The binder covers a mixed surface of a scytalone dehydratase-like domain-containing protein from leotiomyceta. Aromatic and aliphatic side chains from helices and strands offer nonpolar contact, alongside loops and charged residues that offer polar partners.

The target sequence, which may be one domain of the protein, is: MDPSVGSELAYILKEVTFEWADSYDAKDWNRLRKILAPTLRVDYSEVTGESLKVVSRDEFVGIVSSENFVGDPLVDTQHLVGASRFTRASEDEVQGFHQIRAAHQRYTSPDKTQVEAKGHGHALIRHDYKKIDGKWLLAGLKPTVRWNEYDFEKIFKGH

The starting design is a 63-residue minibinder with three helices: MLTKEEEERREKEFQEAFKEMKEAYQEIREKDGDPSITFSEFLREEIKKNGFEEYLLVILAMI

Predicted structure:
């Protein structure tokens, strides 16, 4: 049974997810902010439901953009978004399910001539979109990592 | 509500715990090869077990 979002809406929603992915890779946090709803529902559990957390747009961007994580200038990423499907939840709410492979590479120094670690994630990511004041925004996400390749635990410094 | 000094101390404690969590996961991989648990799943459980629940949001950066 094919959920009904139509090709025009699907294209709009893929653009939102592209901006999410490419903003990480470009480390362009203003781009990221522009596609986020004022608050986001984040599910960081493999089991849905009880682990939901509501965060502000500023909290979300602050965590990702930290030099302890994606904001680390020694870490390059590529969040490759593959095939997608969409399920309409209501007039103003859609869920998108995206195949994703997120490549990460840590360098030893700012000249980026030597790689210290490689680590990749192979995942399905659910993006929740909400239409707010006529604009579709990312209002939630749930990554489900299927496996990591190489040494993902060595990529980020952490908090 | 924590004071600024208490927040800084707590953050330092978490930084040390996070380093230990990374090392523990690496040891599991060295011993068992390719564990079924992902680093993100391992980290979530270790954060809860060690009483650092306020830092669970760091999992957002693990994709």
């Amino acid at each position: 049974m094919d959920p009904s979002v139509g090709s025009e809406l699907a294209y709009i929603l893929k653009e939102v997810t592209f901006e999410w992915a490419d903003s990480y890779d470009a480390k362009d946090w203003n781009r990221l902010r522009k596609i986020l709803a004022p608050t986001l529902r984040v599910d960081y559990s493999e089991v849905t439901g009880e682990s939901l957390k509501v965060v502000s747009r500023d909290e979300f961007v602050g965590i990702v953009s930290s030099e302890n994580f994606v904001g680390d200038p020694l870490v390059d990423t590529q969040h490759l978004v593959g095939a997608s499907r969409f399920t309409r939840a209501s007039e103003d709410e859609v869920q998108g399910f995206h195949q994703i492979r997120a490549a990460h590479q840590r360098y030893t120094s700012p000249d980026k001539t030597q790689v210290e670690a490689k680590g990749h994630g192979h995942a399905l990511i659910r993006h929740d979109y909400k239409k707010i004041d006529g604009k579709w925004l990312l209002a939630g996400l749930k990554p489900t990592v299927r496996w990591n390749e190489y040494d993902f635990e060595k990529i980020f410094k952490g908090h | 509500m924590l004071t600024k000094e208490e927040e800084e101390r707590r953050e330092k404690e978490f930084q040390e715990a996070f380093k230990e969590m990374k090392e523990a996961y690496q040891e599991i991989r060295e011993k068992d090869g390719d564990p079924s648990i992902t680093f993100s799943e391992f980290l979530r459980e270790e954060i809860k077990k060690n009483g650092f629940e306020e830092y669970l949001l760091v999992i957002l950066a693990m994709i």

Every structure and binding effect described here is predicted by computation, not measured. All mutations are in the binder, and each design is made from and compared with the current lead, initially the starting sequence.

Problem: What happens with Glu41Asn in helix 2 and Ile63Met at the binder's C-terminus?

Solution: The design ranks about the same, and the lead stays. Glu41 sits near the like-charged target Glu46, while binder Ile63 touches target Pro143 and hydrogen-bonds through its backbone to target His79. The variant cannot be placed reliably, so its new contacts are unknown.

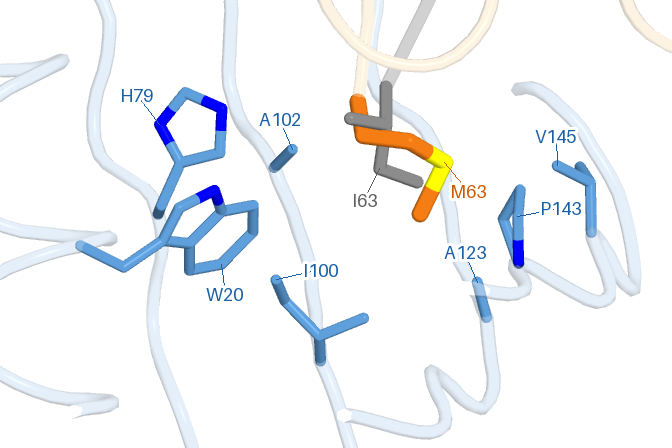
Ile63Met is shown with the old side chain in gray, the new in orange, and target residues including Trp20, His79 and Pro143 in blue. Only one of the repeated predictions is pictured each time, with dashes for its possible hydrogen bonds; only those that persist from model to model count as bonds in the text.

Problem: How do Thr38Glu, Val58Arg and Leu60Phe fare together?

Solution: Predicted binding is weaker. In the lead, Thr38 meets target Val145 and Trp147, Val58 meets target Phe69, and Leu60 meets target Val42 and Phe60. Charge or extra bulk may suit these nonpolar partners poorly, though the new pose is uncertain.

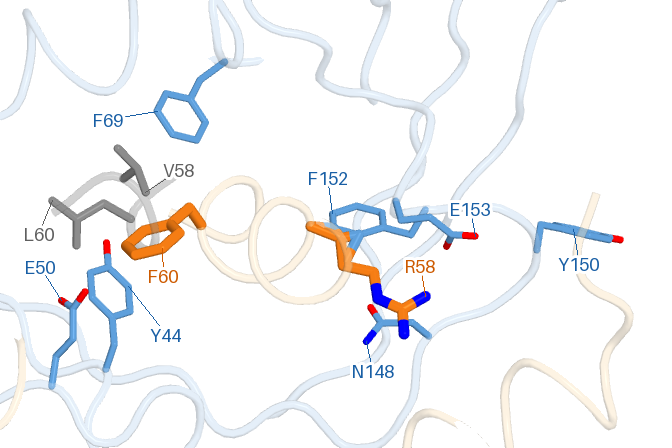
Leu60Phe and Val58Arg appear with target residues including Tyr44, Phe69 and Phe152.

Problem: What follows from replacing two arginines, with Arg29Ala and Arg44Glu?

Solution: This design ranks worse. Arg29 in helix 1 forms salt bridges with target Asp151 and Glu153, and Arg44 in helix 2 hydrogen-bonds to the backbone of target Tyr44. No dependable pose emerges, but neither replacement has the chemistry to keep those bonds.

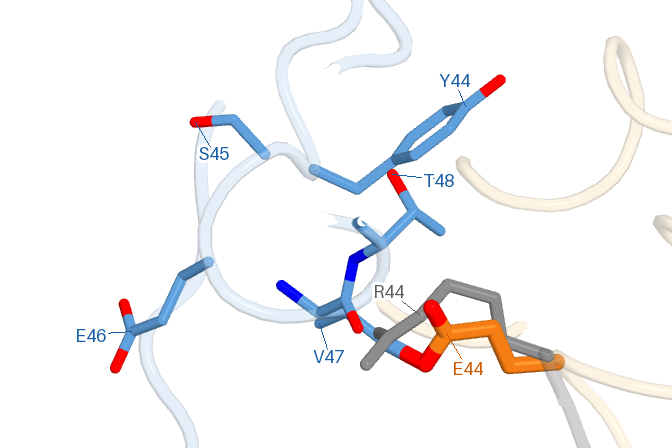
Arg44Glu is drawn beside the target stretch from Tyr44 to Thr48.

Problem: Where does Tyr55Ser with Val58Trp rank?

Solution: It underperforms in silico. Tyr55, in a binder loop, has no consistent target partner, while Val58 in helix 3 rests against target Phe69. Tryptophan may be too large there, or serine may loosen the binder's fold; the model is too uncertain to tell.

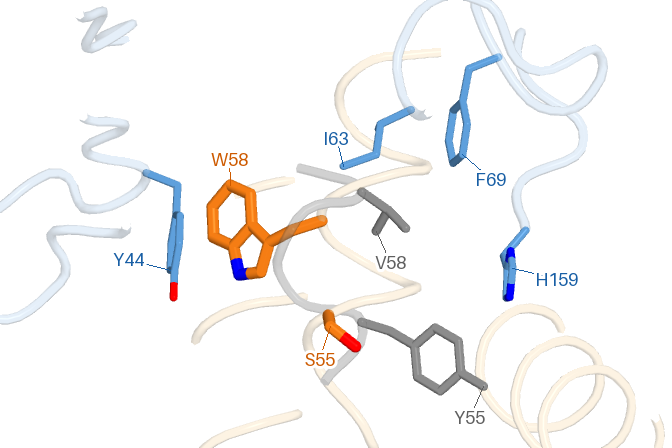
Val58Trp and Tyr55Ser are overlaid on the lead's pose, with target Tyr44, Ile63 and Phe69.

Problem: What do Arg29Lys in helix 1 and Ser40Glu in helix 2 do?

Solution: Predicted binding is far stronger, and this becomes the current lead. Lys29 keeps arginine's salt bridges and its hydrogen bond to the backbone of target Tyr150, and also lies against target Glu153. Ser40 has no steady partner, whereas the longer Glu40 reaches target Val145. The backbone of binder Leu60 gains a hydrogen bond to target Tyr24. Either mutation, or both, could account for the gain.

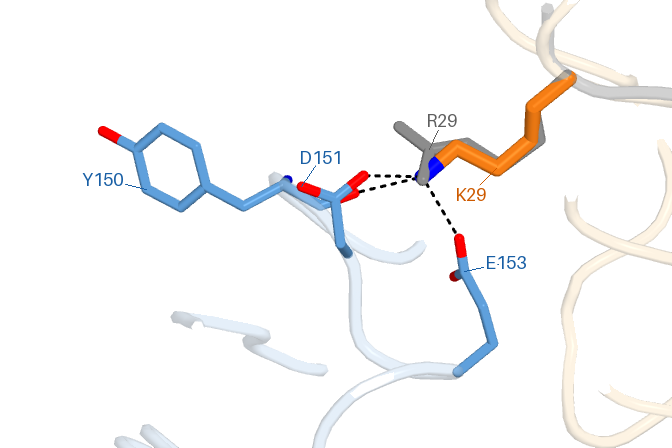
Arg29Lys is shown with target Tyr150, Asp151 and Glu153.

Problem: What is the effect of shortening two side chains, with Glu41Asp and Ile63Val?

Solution: The design ranks far worse. In the lead, binder Ile63 nestles among target Trp20, Ile100 and Ile125, a space valine might underfill. Aspartate, meanwhile, keeps a negative charge at a position near target Glu46. Without a trustworthy pose, the cause remains open.

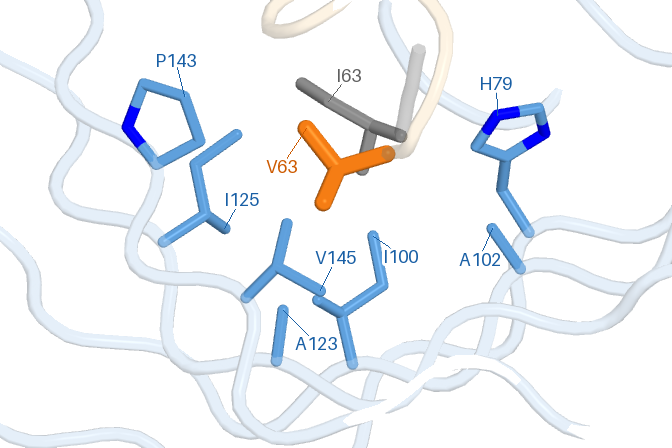
Ile63Val appears among target residues including His79, Ile100 and Ile125.

Problem: How does the lead respond to Lys22Leu, Leu56Glu and Leu60Ile?

Solution: The variant is predicted to bind more weakly. Leu22 touches target Glu153 but cannot make lysine's hydrogen bond to the backbone of target Phe156. Glu56 stays against target Tyr44 and adds a backbone hydrogen bond to it. Ile60 gains target Tyr44 and Pro143 but loses the bond to target Tyr24, and binder Thr38 leaves target Val145 and Trp147. The losses apparently outweigh the gains.

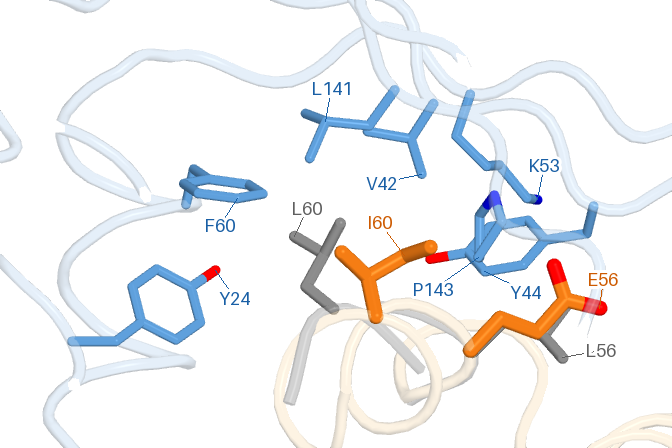
Leu60Ile and Leu56Glu are drawn with target residues including Tyr24, Val42, Tyr44 and Phe60.

Problem: What comes of Glu11Thr, Phe18Gln and Leu56Phe?

Solution: Predicted binding is much weaker. Glu11 only grazes target Asn68, but Phe18 in helix 1 lies against target Phe69, Lys157 and Gly158, and Leu56 against target Tyr44. Removing a ring at one site or crowding one into the other could be costly, though the variant's placement is unresolved.

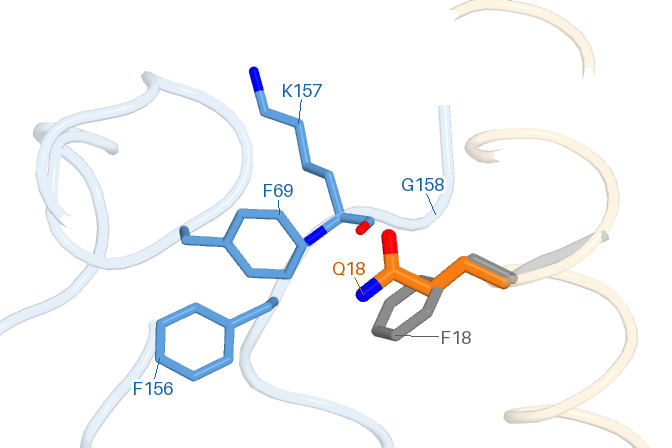
Phe18Gln is overlaid on the lead's pose beside target Phe69, Phe156, Lys157 and Gly158.

Problem: How does Glu41Tyr with Glu54Gln compare?

Solution: It ranks far worse. Glu41 neighbours the negative target Glu46, and Glu54, in a loop, only brushes target Lys53. These contacts do not explain so large a drop, and the variant offers no reliable pose to inspect.

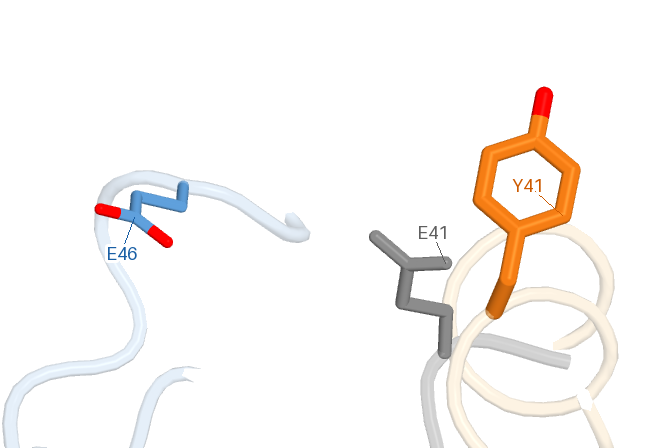
Glu41Tyr is shown next to target Glu46.

Problem: What about Gln26Arg, Val58Leu and Leu60Phe?

Solution: The combination underperforms in silico. Position 26 remains at the fringe of the interface. Leu58 keeps target Phe69 and adds target Ile63. The new phenylalanine reaches target Tyr44, Leu141 and Pro143, but gives up target Phe60 and the bond to target Tyr24. Binder Phe18, Arg44 and Leu57 also lose contacts, suggesting that a bulkier helix 3 sits differently.

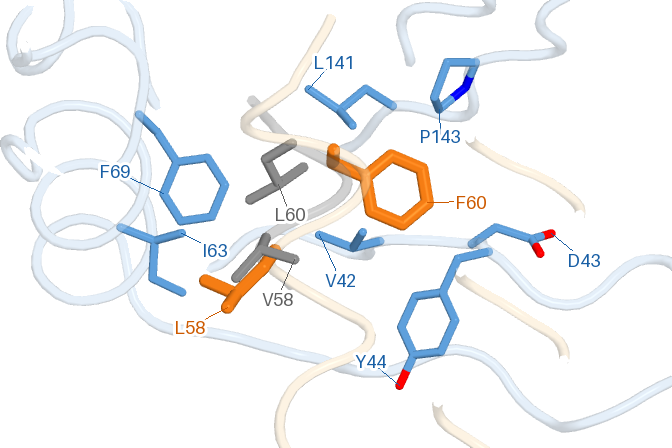
Leu60Phe and Val58Leu appear with target residues including Val42, Tyr44, Phe69 and Leu141.

Problem: Where do Phe18Leu, Leu56Lys and Ile59Val take the design?

Solution: It is predicted to bind far more weakly. Leucine offers less surface than Phe18 to target Phe69 and Lys157, and lysine puts charge where Leu56 meets target Tyr44. Ile59 only skims target Pro143. Lost nonpolar contact is a plausible cause, but the new arrangement is uncertain.

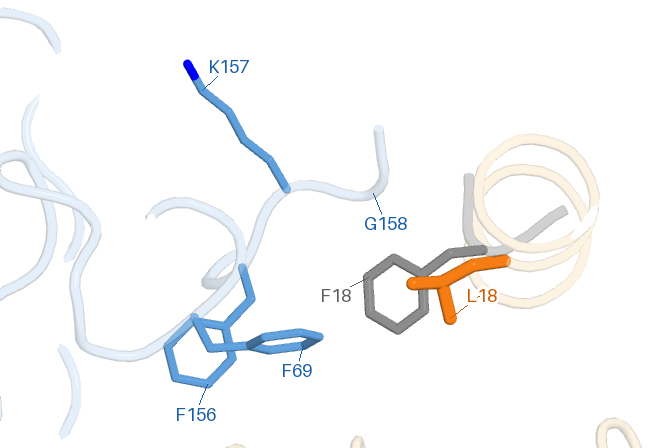
Phe18Leu is drawn with target Phe69, Phe156, Lys157 and Gly158.

Problem: What results from Phe18His, Val58Gly and Ala61Ile?

Solution: The design ranks far worse. All three original residues touch target Phe69, so the mutations reshape much of that ring's surroundings, and glycine may also destabilize helix 3. The complex cannot be modelled with confidence.

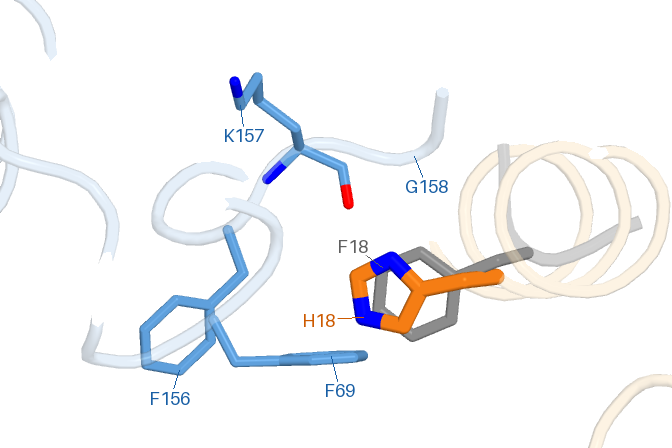
Phe18His is superimposed on the lead's pose near target Phe69, Phe156, Lys157 and Gly158.

Problem: What happens when helix 3 receives Leu56Ile and Leu60Ile?

Solution: The design is predicted to bind more tightly and becomes the current lead. Ile56 still meets target Tyr44. Ile60 keeps target Val42, Phe60 and the bond to target Tyr24, and adds target Ile63 and Val64. Binder Lys48 and Glu53 now engage target Tyr44, while binder Arg44 no longer rests on it. Branching closer to the backbone may refine the fit without adding volume, though neither mutation is tested alone.

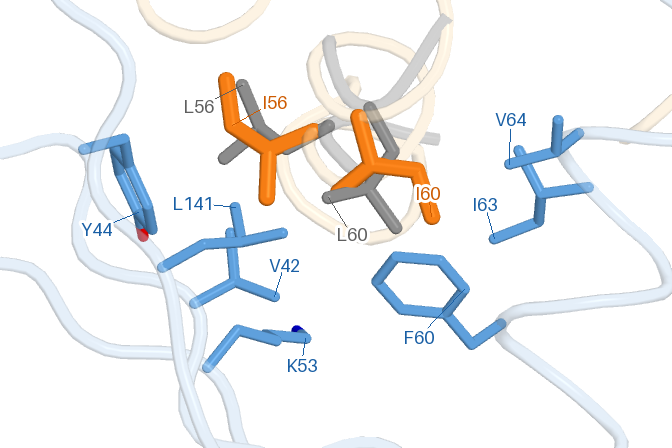
Leu60Ile and Leu56Ile are shown with target residues including Val42, Tyr44, Phe60, Ile63 and Val64.

Problem: How do Phe18Asn, Glu40Val and Val58Met perform?

Solution: Predicted binding is far weaker. In this lead, Glu40 touches target Val145 and Phe152 and hydrogen-bonds to target Asn148, a bond valine's side chain cannot make. Phe18 and Val58 both flank target Phe69. With no settled pose, any of the three could be responsible.

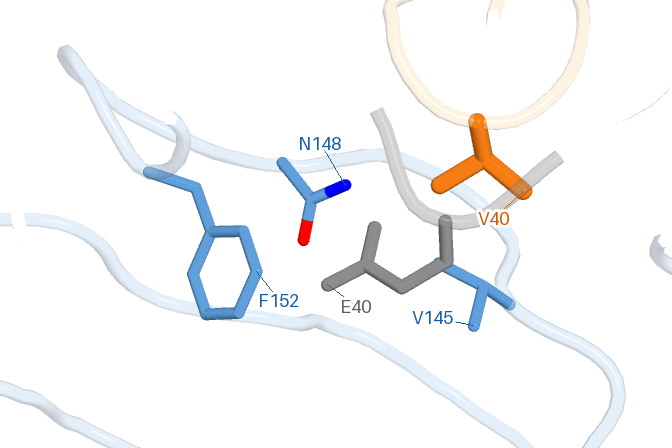
Glu40Val appears beside target Val145, Asn148 and Phe152.

Problem: What does Glu41Lys do when paired with Ile60Leu?

Solution: The ranking is essentially unchanged, so the lead stays. Lys41 turns the like-charge pairing with target Glu46 into a salt bridge. Leu60 trades target Ile63 and Val64 for target Leu141, keeping its other partners. The effects may cancel or both be small; a new salt bridge does not guarantee a better design.

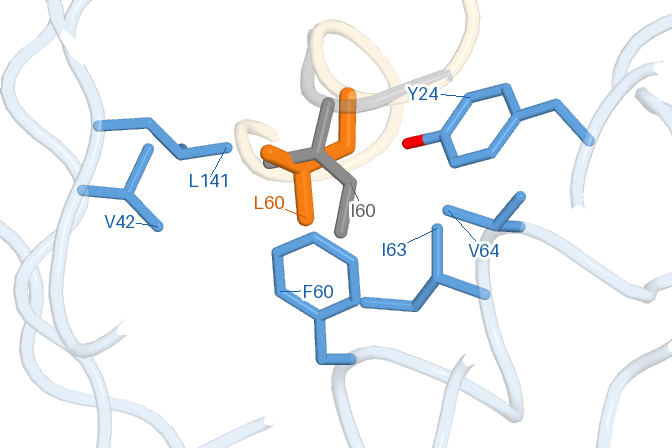
Ile60Leu is drawn with target residues including Tyr24, Val42, Phe60 and Leu141.

Problem: How does a design with Tyr55His, Ile56Leu and Val58Trp rank?

Solution: It underperforms badly in silico. Binder Tyr55 has no lasting target contact, and leucine at 56 meets target Tyr44 in earlier leads. Suspicion falls on tryptophan crowding target Phe69, but the pose is unreliable, and both designs with Trp58 also alter position 55.

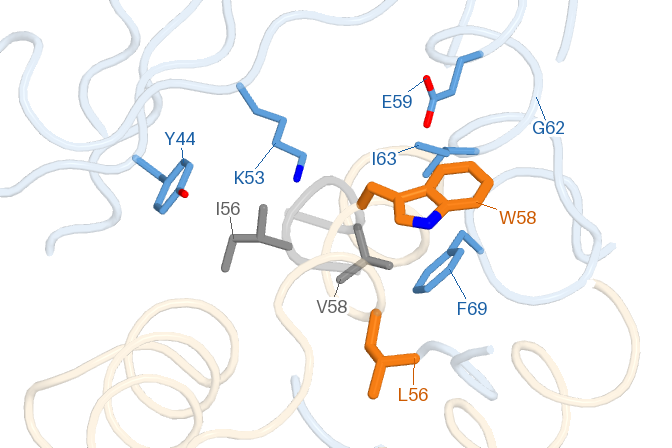
Val58Trp and Ile56Leu are overlaid on the lead's pose, with target residues including Tyr44, Lys53 and Phe69.

Problem: What is the outcome of Lys29Leu with Glu53Tyr?

Solution: The pair is predicted to bind much more weakly. Leucine cannot replace Lys29's salt bridges to target Asp151 and Glu153 or its bond to target Tyr150. Changing Glu53 also puts a hydrogen bond to target Tyr44 at risk. Lost polar anchors are a likely cause, although no firm pose confirms it.

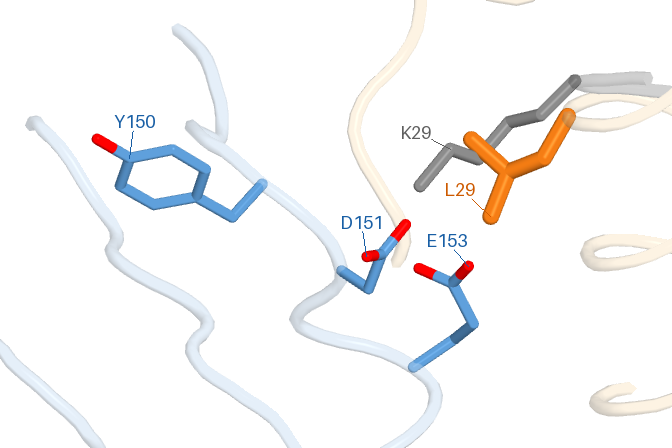
Lys29Leu is superimposed on the lead's pose beside target Tyr150, Asp151 and Glu153.

Problem: What do Glu41Lys, Arg44Leu and Ile60Leu give together?

Solution: The design outperforms the current lead in silico and replaces it. Leu44 exchanges arginine's salt bridge with target Glu46 for contact with target Val47 and Thr48, and Lys41 also leans on target Val47. Leu60 releases target Ile63 and Val64 but retains target Tyr24, Val42 and Phe60. Since Glu41Lys with Ile60Leu is neutral, Arg44Leu makes the difference in this background, probably by covering nonpolar surface.

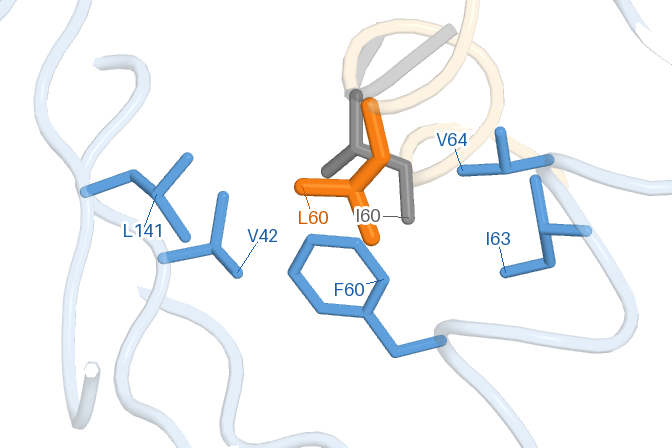
Ile60Leu is shown with target Val42, Phe60, Ile63, Val64 and Leu141.

This last design is the best overall and ranks far better than the start, with a confidently predicted interface. It carries Arg29Lys, Ser40Glu, Glu41Lys, Arg44Leu and Leu56Ile.

Its sequence is: MLTKEEEERREKEFQEAFKEMKEAYQEIKEKDGDPSITFEKFLLEEIKKNGFEEYILVILAMI

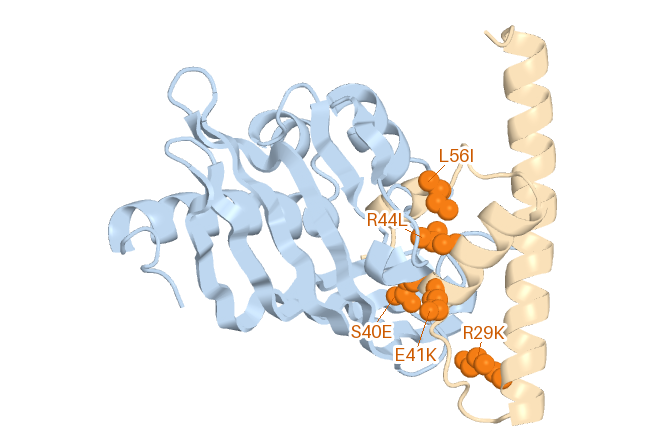
The whole final complex shows the target in pale blue and the binder in pale orange, with side chains that differ from the start as orange spheres.

The predictions favor a binder whose helix 3 presents nonpolar side chains of modest size: Ile56 against target Tyr44, Leu57 against target Val55 and Ile63, and leucine or isoleucine at 60 against target Val42 and Phe60. Binder Phe18, Val58 and Ala61 surround target Phe69. Every design that changes 18 or 58 ranks worse, though always with other mutations present. At the binder's tail, Met62 covers target Phe152 and Phe156, and Ile63 reaches target Ile125 and Pro143.

Elsewhere, the favored designs have lysine at 29 for target Asp151 and Glu153, lysine at 22 for the backbone of target Phe156, glutamate at 40 for target Val145 and Asn148, and glutamate at 53 for target Tyr44. Leucine at 44, alongside Lys41, suits target Val47 and Thr48. The predictions argue against combinations that add bulky rings or charges to the contact face of helix 3, remove the phenyl ring at 18, or take the positive charge from 29.